# A helical minibinder against a VOC family protein

The target is a VOC family protein from a Chloroflexota bacterium, or possibly one domain of it.

Target sequence: MKIHGVGQISISVTDVDRAVEFYRDTLGIDFLFQVPGTNPMAFFNCAGTRLYINQPENPEHATGSSVIYFTVDSAHEAAEELKSKGVQLESEPHIIHQTENFTLWMAFFKDPDGNLMSLMSEEGDLMG

Starting binder: SSSEELKDLIQLMADYFLENSDDEEDKERIRELAEKAMEAADRGDEEELQEILQEIASIILSR

The target offers a largely hydrophobic strand surface formed by L32, F33, V35, M41, F43 and Y52, together with polar Q8, Q34 and R50 and a loop from P36 to P40. The binder meets it with helices 1 and 3.

All structures and outcomes here are computed, with a prediction rather than an assay deciding each comparison. Each candidate is made from the best design so far, called the parent sequence.

## L9V, M13Q, I60V and L61K

Binder L9 grazes target F33, Q34 and P36, and M13 rests on target F33 and V35. Binder I60 and L61 cover target F33, F43, R50 and Y52. The predicted effect is strongly unfavorable for binding. No reliable pose emerges, perhaps because polar side chains now face a hydrophobic surface, though no single change can be blamed.

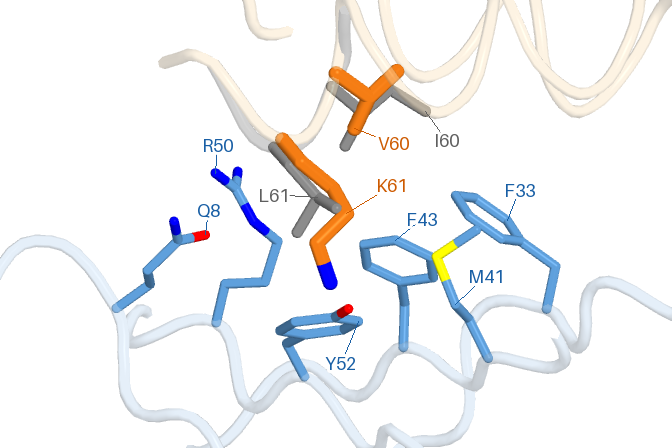
L61K and I60V overlaid on the parent's pose near target F43 and Y52, with old side chains gray, new ones orange and target residues blue. In every panel, a dashed line is a polar contact in that particular model; the text goes by what most predictions agree on, which may be fewer bonds.

## Y16F

Binder Y16, in helix 1, lies against target L32 and F33 and hydrogen-bonds to target R50. Compared with the parent sequence, Y16F is predicted to reduce affinity greatly. The binder cannot be placed with confidence. Phenylalanine lacks only the hydroxyl, which suggests that the hydrogen bond helps position the helix.

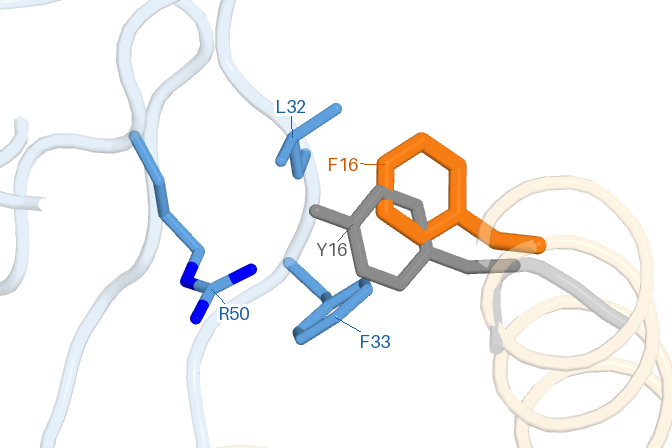
Y16F overlaid on the parent's pose beside target L32, F33 and R50.

## M13L

Binder M13 reaches from helix 1 to target F33 and V35. For the M13L variant, modelled affinity declines sharply. Leucine keeps F33 but loses V35, and binder I60 stops packing against target R50. A branched side chain probably cannot match methionine's flexible reach.

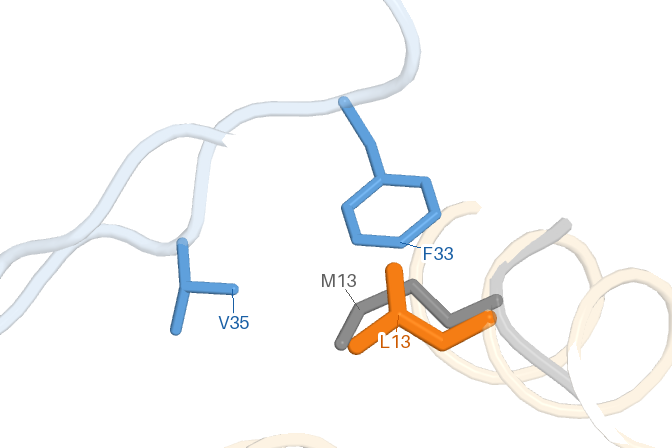
M13L beside target F33 and V35.

## L12K

Binder L12, also in helix 1, presses against target F33. What L12K does, in the prediction, is boost binding, and this candidate becomes the parent sequence. Lysine only brushes target L32 and F33, but binder L9, Q50 and Q54 gain packing against target F33, G37 and N39, respectively. Giving up the leucine contact may let both helices settle better.

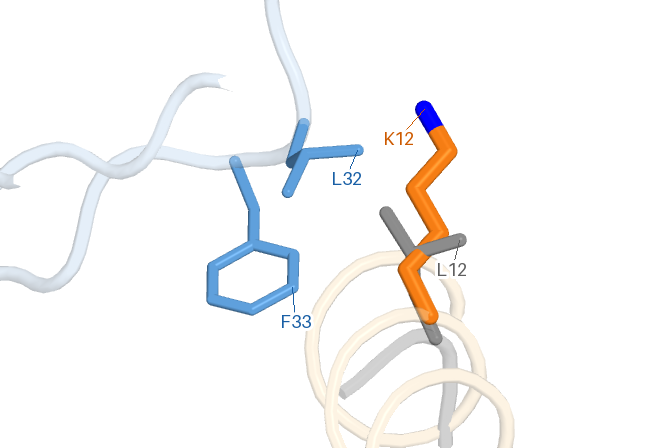
L12K beside target L32 and F33.

## Q50F, Q54S, I60S and L61M

Along helix 3, binder Q50 touches target P36 and G37, Q54 hydrogen-bonds to the target loop's backbone, and I60 and L61 cover the area around target F43. The predicted binding outlook is strongly negative, with no dependable pose. Serine plausibly offers too little reach at 54 and too little hydrophobic surface at 60, but the changes are not separated.

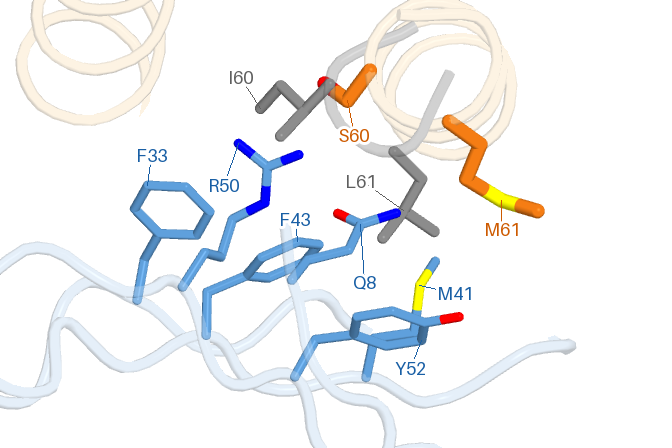
L61M and I60S overlaid on the parent's pose near target F33, F43 and Y52.

## I60E

Binder I60 nestles among target F33, F43 and R50, and its backbone hydrogen-bonds to that arginine. The computed effect of I60E is highly unfavorable for binding, and the complex becomes uncertain. Burying a carboxylate between aromatic rings probably costs more than the nearby positive charge repays.

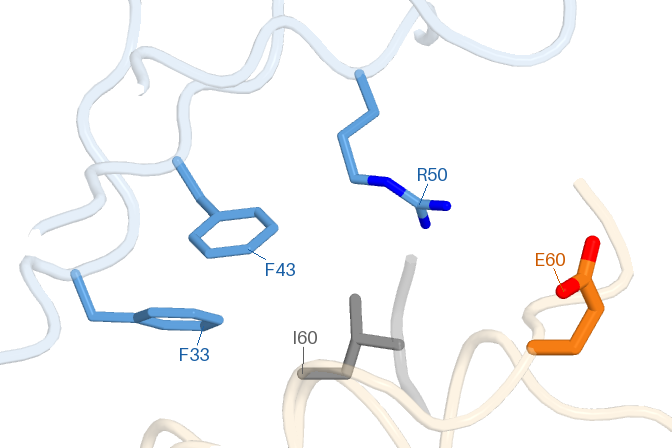
I60E overlaid on the parent's pose among target F33, F43 and R50.

## Q50W

Binder Q50 lies against target P36 and G37. Q50W is predicted to roughly preserve affinity, and the parent sequence stays. Tryptophan meets the same residues, so its larger surface apparently finds little more to grip on this loop.

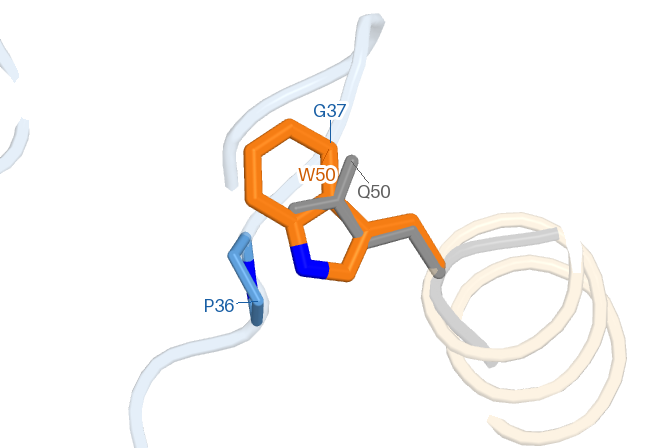
Q50W beside target P36 and G37.

## K12V, Q50F, L61I and R63A

Binder K12 skims target L32 and F33, Q50 meets the target loop, and terminal R63 grazes target R50. Binder L61 contacts target F43 and Y52, with a backbone hydrogen bond to target Q8. For this variant, predicted affinity holds about steady, and nothing is carried forward.

Binder F50 and I61 retain their predecessors' contacts, V12 and A63 remain marginal, and L9 loses its packing against target F33. Unless the effects cancel, positive charge at 12 and 63 seems dispensable.

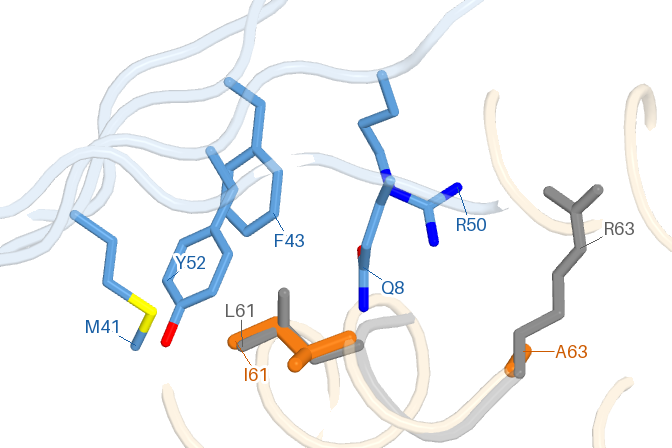
L61I and R63A near target Q8, F43, R50 and Y52.

## L53M, Q54N, I60L and R63I

Binder L53 rests on target P36, Q54 bonds to the backbone of target P36 and N39, and I60 and R63 meet target R50, the latter only lightly. Together these changes are expected to reduce binding.

Binder M53 adds contact with target V35, but N54 loses the loop hydrogen bonds, and L60 keeps its packing without the backbone bond. Binder A57 also parts from target V35 and F43. The added contact may not offset these losses.

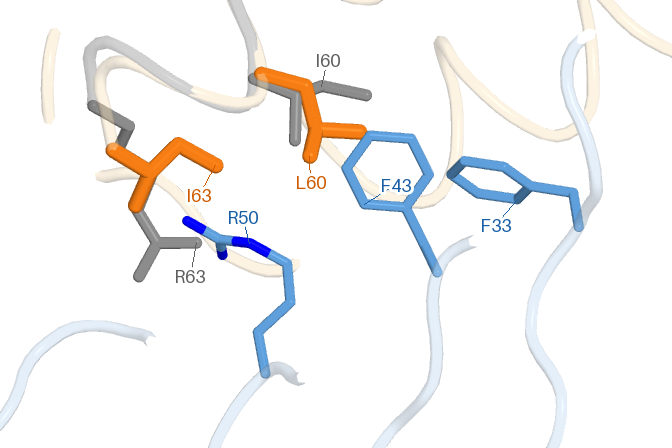
I60L and R63I near target F33, F43 and R50.

## L53E

Binder L53, in helix 3, supplies a nonpolar partner for target P36. The modelled binding outlook for L53E is negative. Glutamate contacts target V35 instead, while binder L9, Q50 and Q54 each lose packing against the loop. Leucine seems to help seat the binder there.

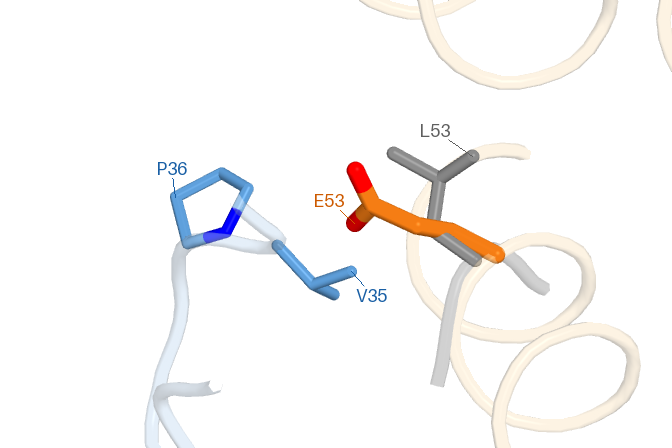
L53E beside target V35 and P36.

## L9T

Binder L9, in helix 1, leans on target F33 and P36. The predicted effect of L9T is about neutral for binding, and leucine is retained. Threonine merely grazes target Q34, suggesting that the leucine contacts contribute little.

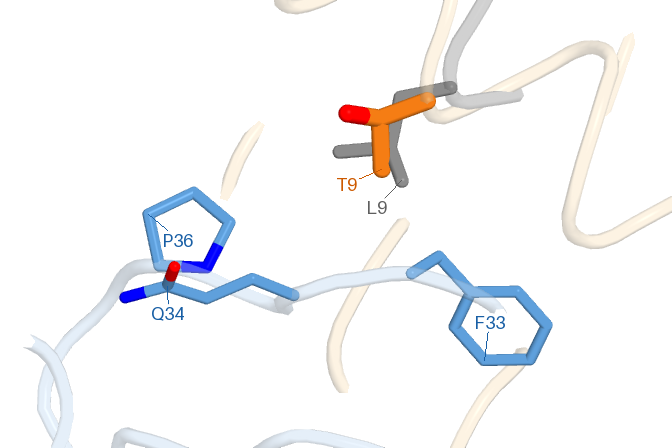
L9T near target F33, Q34 and P36.

## M13L, Q50I, Q54T and A57F

Binder M13 contacts target F33 and V35, Q50 and Q54 line the target loop, and A57 fits against target V35, M41 and F43. Relative to the parent sequence, this candidate is predicted to lose much affinity. No trustworthy pose results. Phenylalanine may crowd the space at 57, although M13L was already damaging alone.

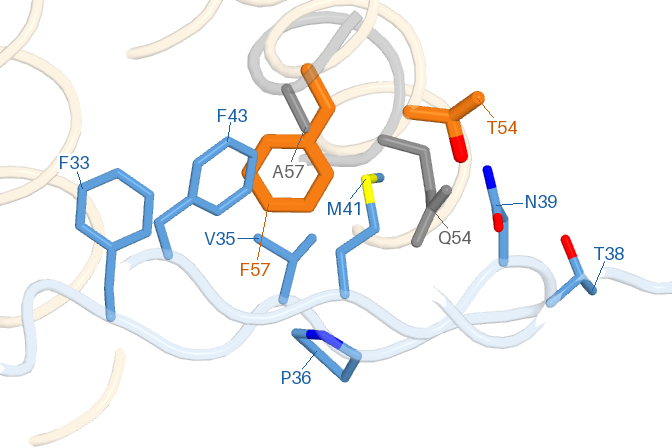
A57F and Q54T overlaid on the parent's pose near target V35, N39, M41 and F43.

## Q50M

The binder's Q50 touches both P36 and G37 of the target. For the Q50M variant, computed affinity holds roughly steady, so glutamine stays. Methionine keeps only P36, implying that the G37 contact matters little.

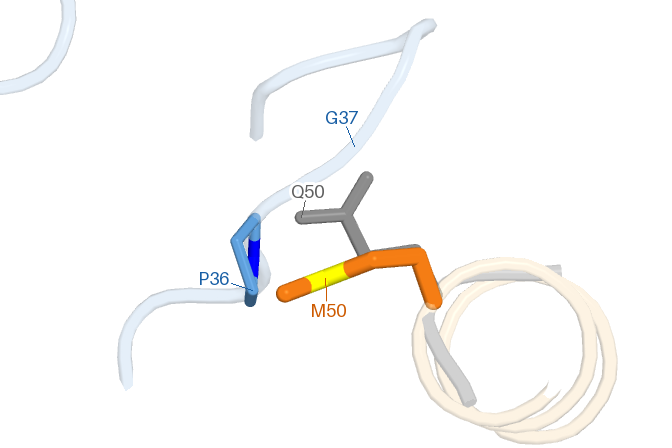
Q50M beside target P36 and G37.

## Y16R, L53I, A57F and L61K

Binder Y16 bonds to target R50, L53 meets target P36, and A57 and L61 both adjoin target F43. What these changes do, by prediction, is weaken binding severely. The binding geometry is unresolved. Added positive charge and bulk against a hydrophobic surface are both plausible causes.

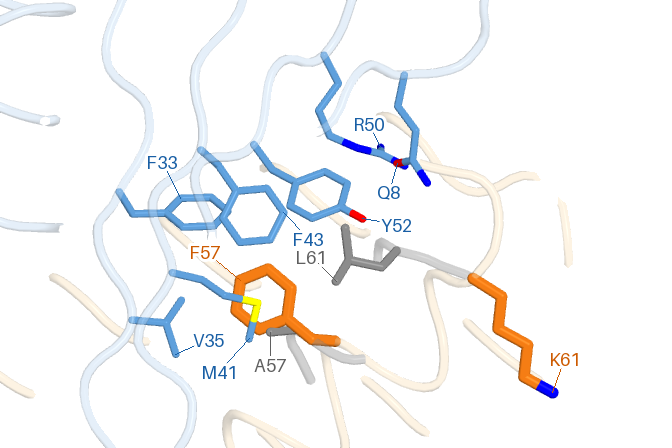
A57F and L61K overlaid on the parent's pose near target M41, F43 and Y52.

## Y16R

Binder Y16 packs against target L32, F33 and R50 while hydrogen-bonding to the last. The computed binding outlook for Y16R is strongly negative, and no convincing pose appears. Arginine probably repels target R50 and, like phenylalanine, offers it no side-chain hydrogen-bond acceptor.

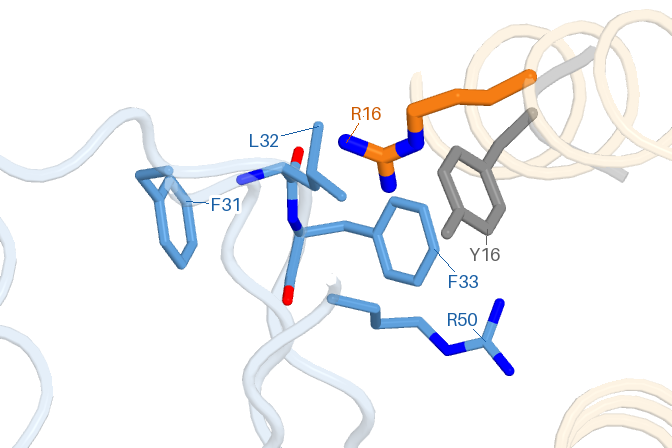
Y16R overlaid on the parent's pose beside target L32, F33 and R50.

## Q50E, A57G, S58R and L61A

In helix 3, binder Q50 meets the target loop, A57 touches target V35, M41 and F43, S58 has no steady partner, and L61 covers target F43 and Y52. The predicted effect is favorable for binding, and all four changes join L12K in the parent sequence.

Binder A61 keeps that aromatic packing and the backbone bond to target Q8. The others touch only lightly: E50 on target G37, G57 on target M41 and F43, and R58 on target M41. Smaller residues may ease the helix's fit against the strands, but the contacts do not explain the gain or single out a change.

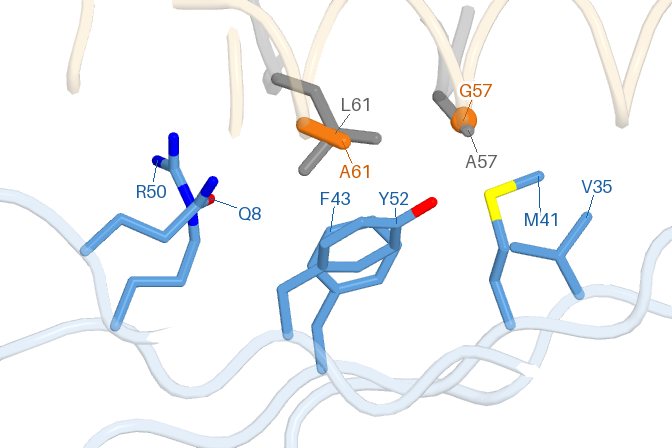
L61A and A57G near target Q8, M41, F43 and Y52.

## L9R, K12R, L53I and I60V

Binder L9 and L53 contact target P36, while L9, I60 and, faintly, K12 meet target F33. Against the parent sequence, these changes are predicted to reduce affinity greatly.

Both arginines bond to the backbone of target F31, and R12 forms a salt bridge with target D30. Binder I53 moves to target F33 and V35, and V60 leaves F33. Binder M13 loses target V35, and Y16 loses target F33 and its bond to target R50. The new polar contacts may draw helix 1 out of its better position.

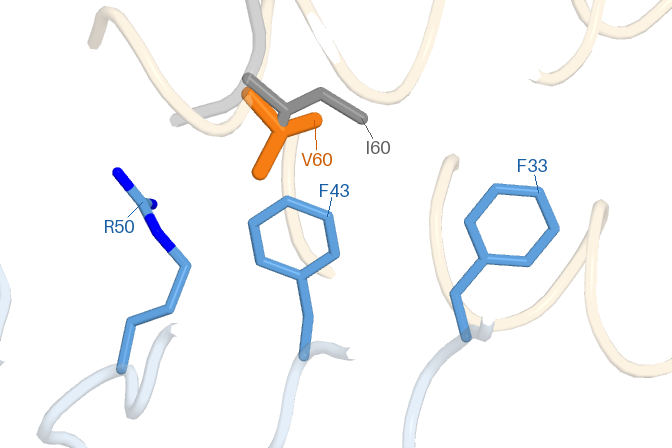
I60V among target F33, F43 and R50.

## R63N

Binder R63, just beyond helix 3, makes only glancing contact with target R50. For the R63N variant, expected affinity is about unchanged, and arginine stays. Asparagine is equally peripheral, which probably explains the tolerance.

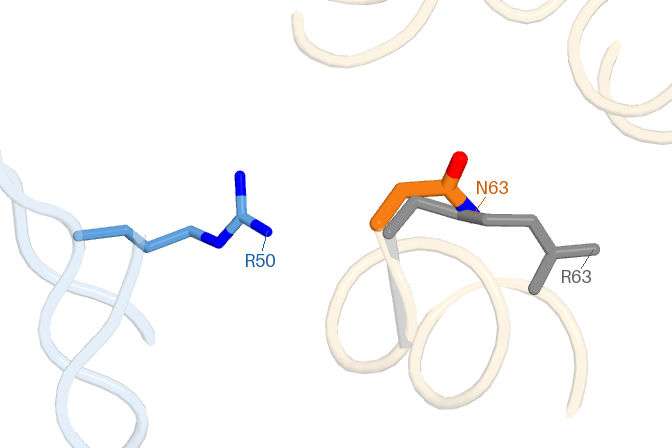
R63N beside target R50.

## L9I, Q54N, G57A and R63M

Binder L9 rests on target F33 and P36, Q54 bonds to the target loop, G57 skims target M41 and F43, and R63 grazes target R50. In the prediction, these changes cut binding sharply, and none is kept.

Binder A57 gains packing against target V35 and M41, as does M63 against target R50, but I9 and N54 scarcely reach the target. Asparagine, one methylene shorter than glutamine, again misses the loop backbone, a likely contributor though never tested alone.

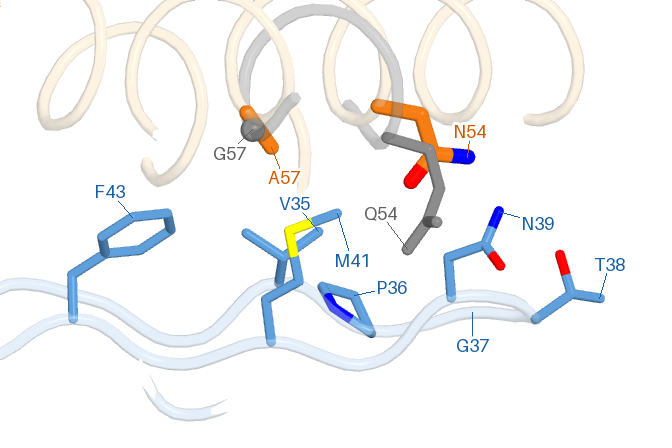
Q54N and G57A near target V35, P36, N39 and M41.

## The resulting design and what the target wants

The best design carries L12K, Q50E, A57G, S58R and L61A. It has a confidently modelled interface and is predicted to bind far better than the start.

Final sequence: SSSEELKDLIQKMADYFLENSDDEEDKERIRELAEKAMEAADRGDEEELEEILQEIGRIIASR

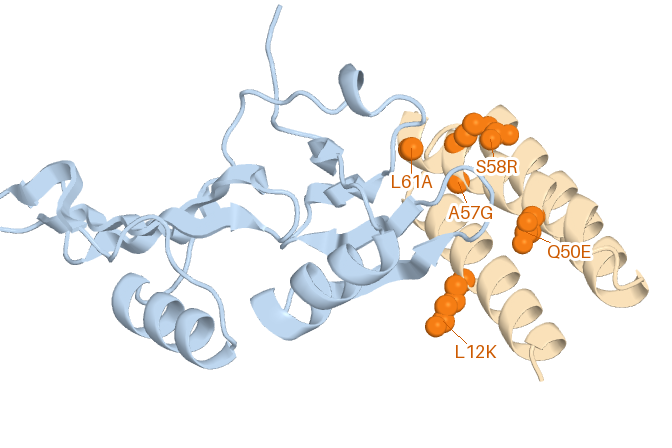
The final complex, with the target pale blue, the binder pale orange and side chains that differ from the start as orange spheres.

On binder helix 1, the predictions favor tyrosine at 16, pairing aromatic packing with a hydrogen bond to target R50, and methionine at 13, reaching target F33 and V35. Even the conservative Y16F and M13L fare badly. Lysine is preferred to leucine at 12, although its charge may be incidental.

On helix 3, they favor hydrophobic I60 against target F33 and F43, and L53 against target P36. Glutamate is disfavored at both. Evidence from combined changes also supports glutamine at 54, long enough to bond to the target loop's backbone, and small residues at 57 and 61. Phenylalanine at 57 and lysine at 61 appear only in much poorer candidates.

Binder positions 50 and 63 tolerate variety, and 9 accepts threonine. The predictions discourage adding contacts at the expense of the central hydrophobic packing or the hydrogen bonds to target R50, P36 and N39.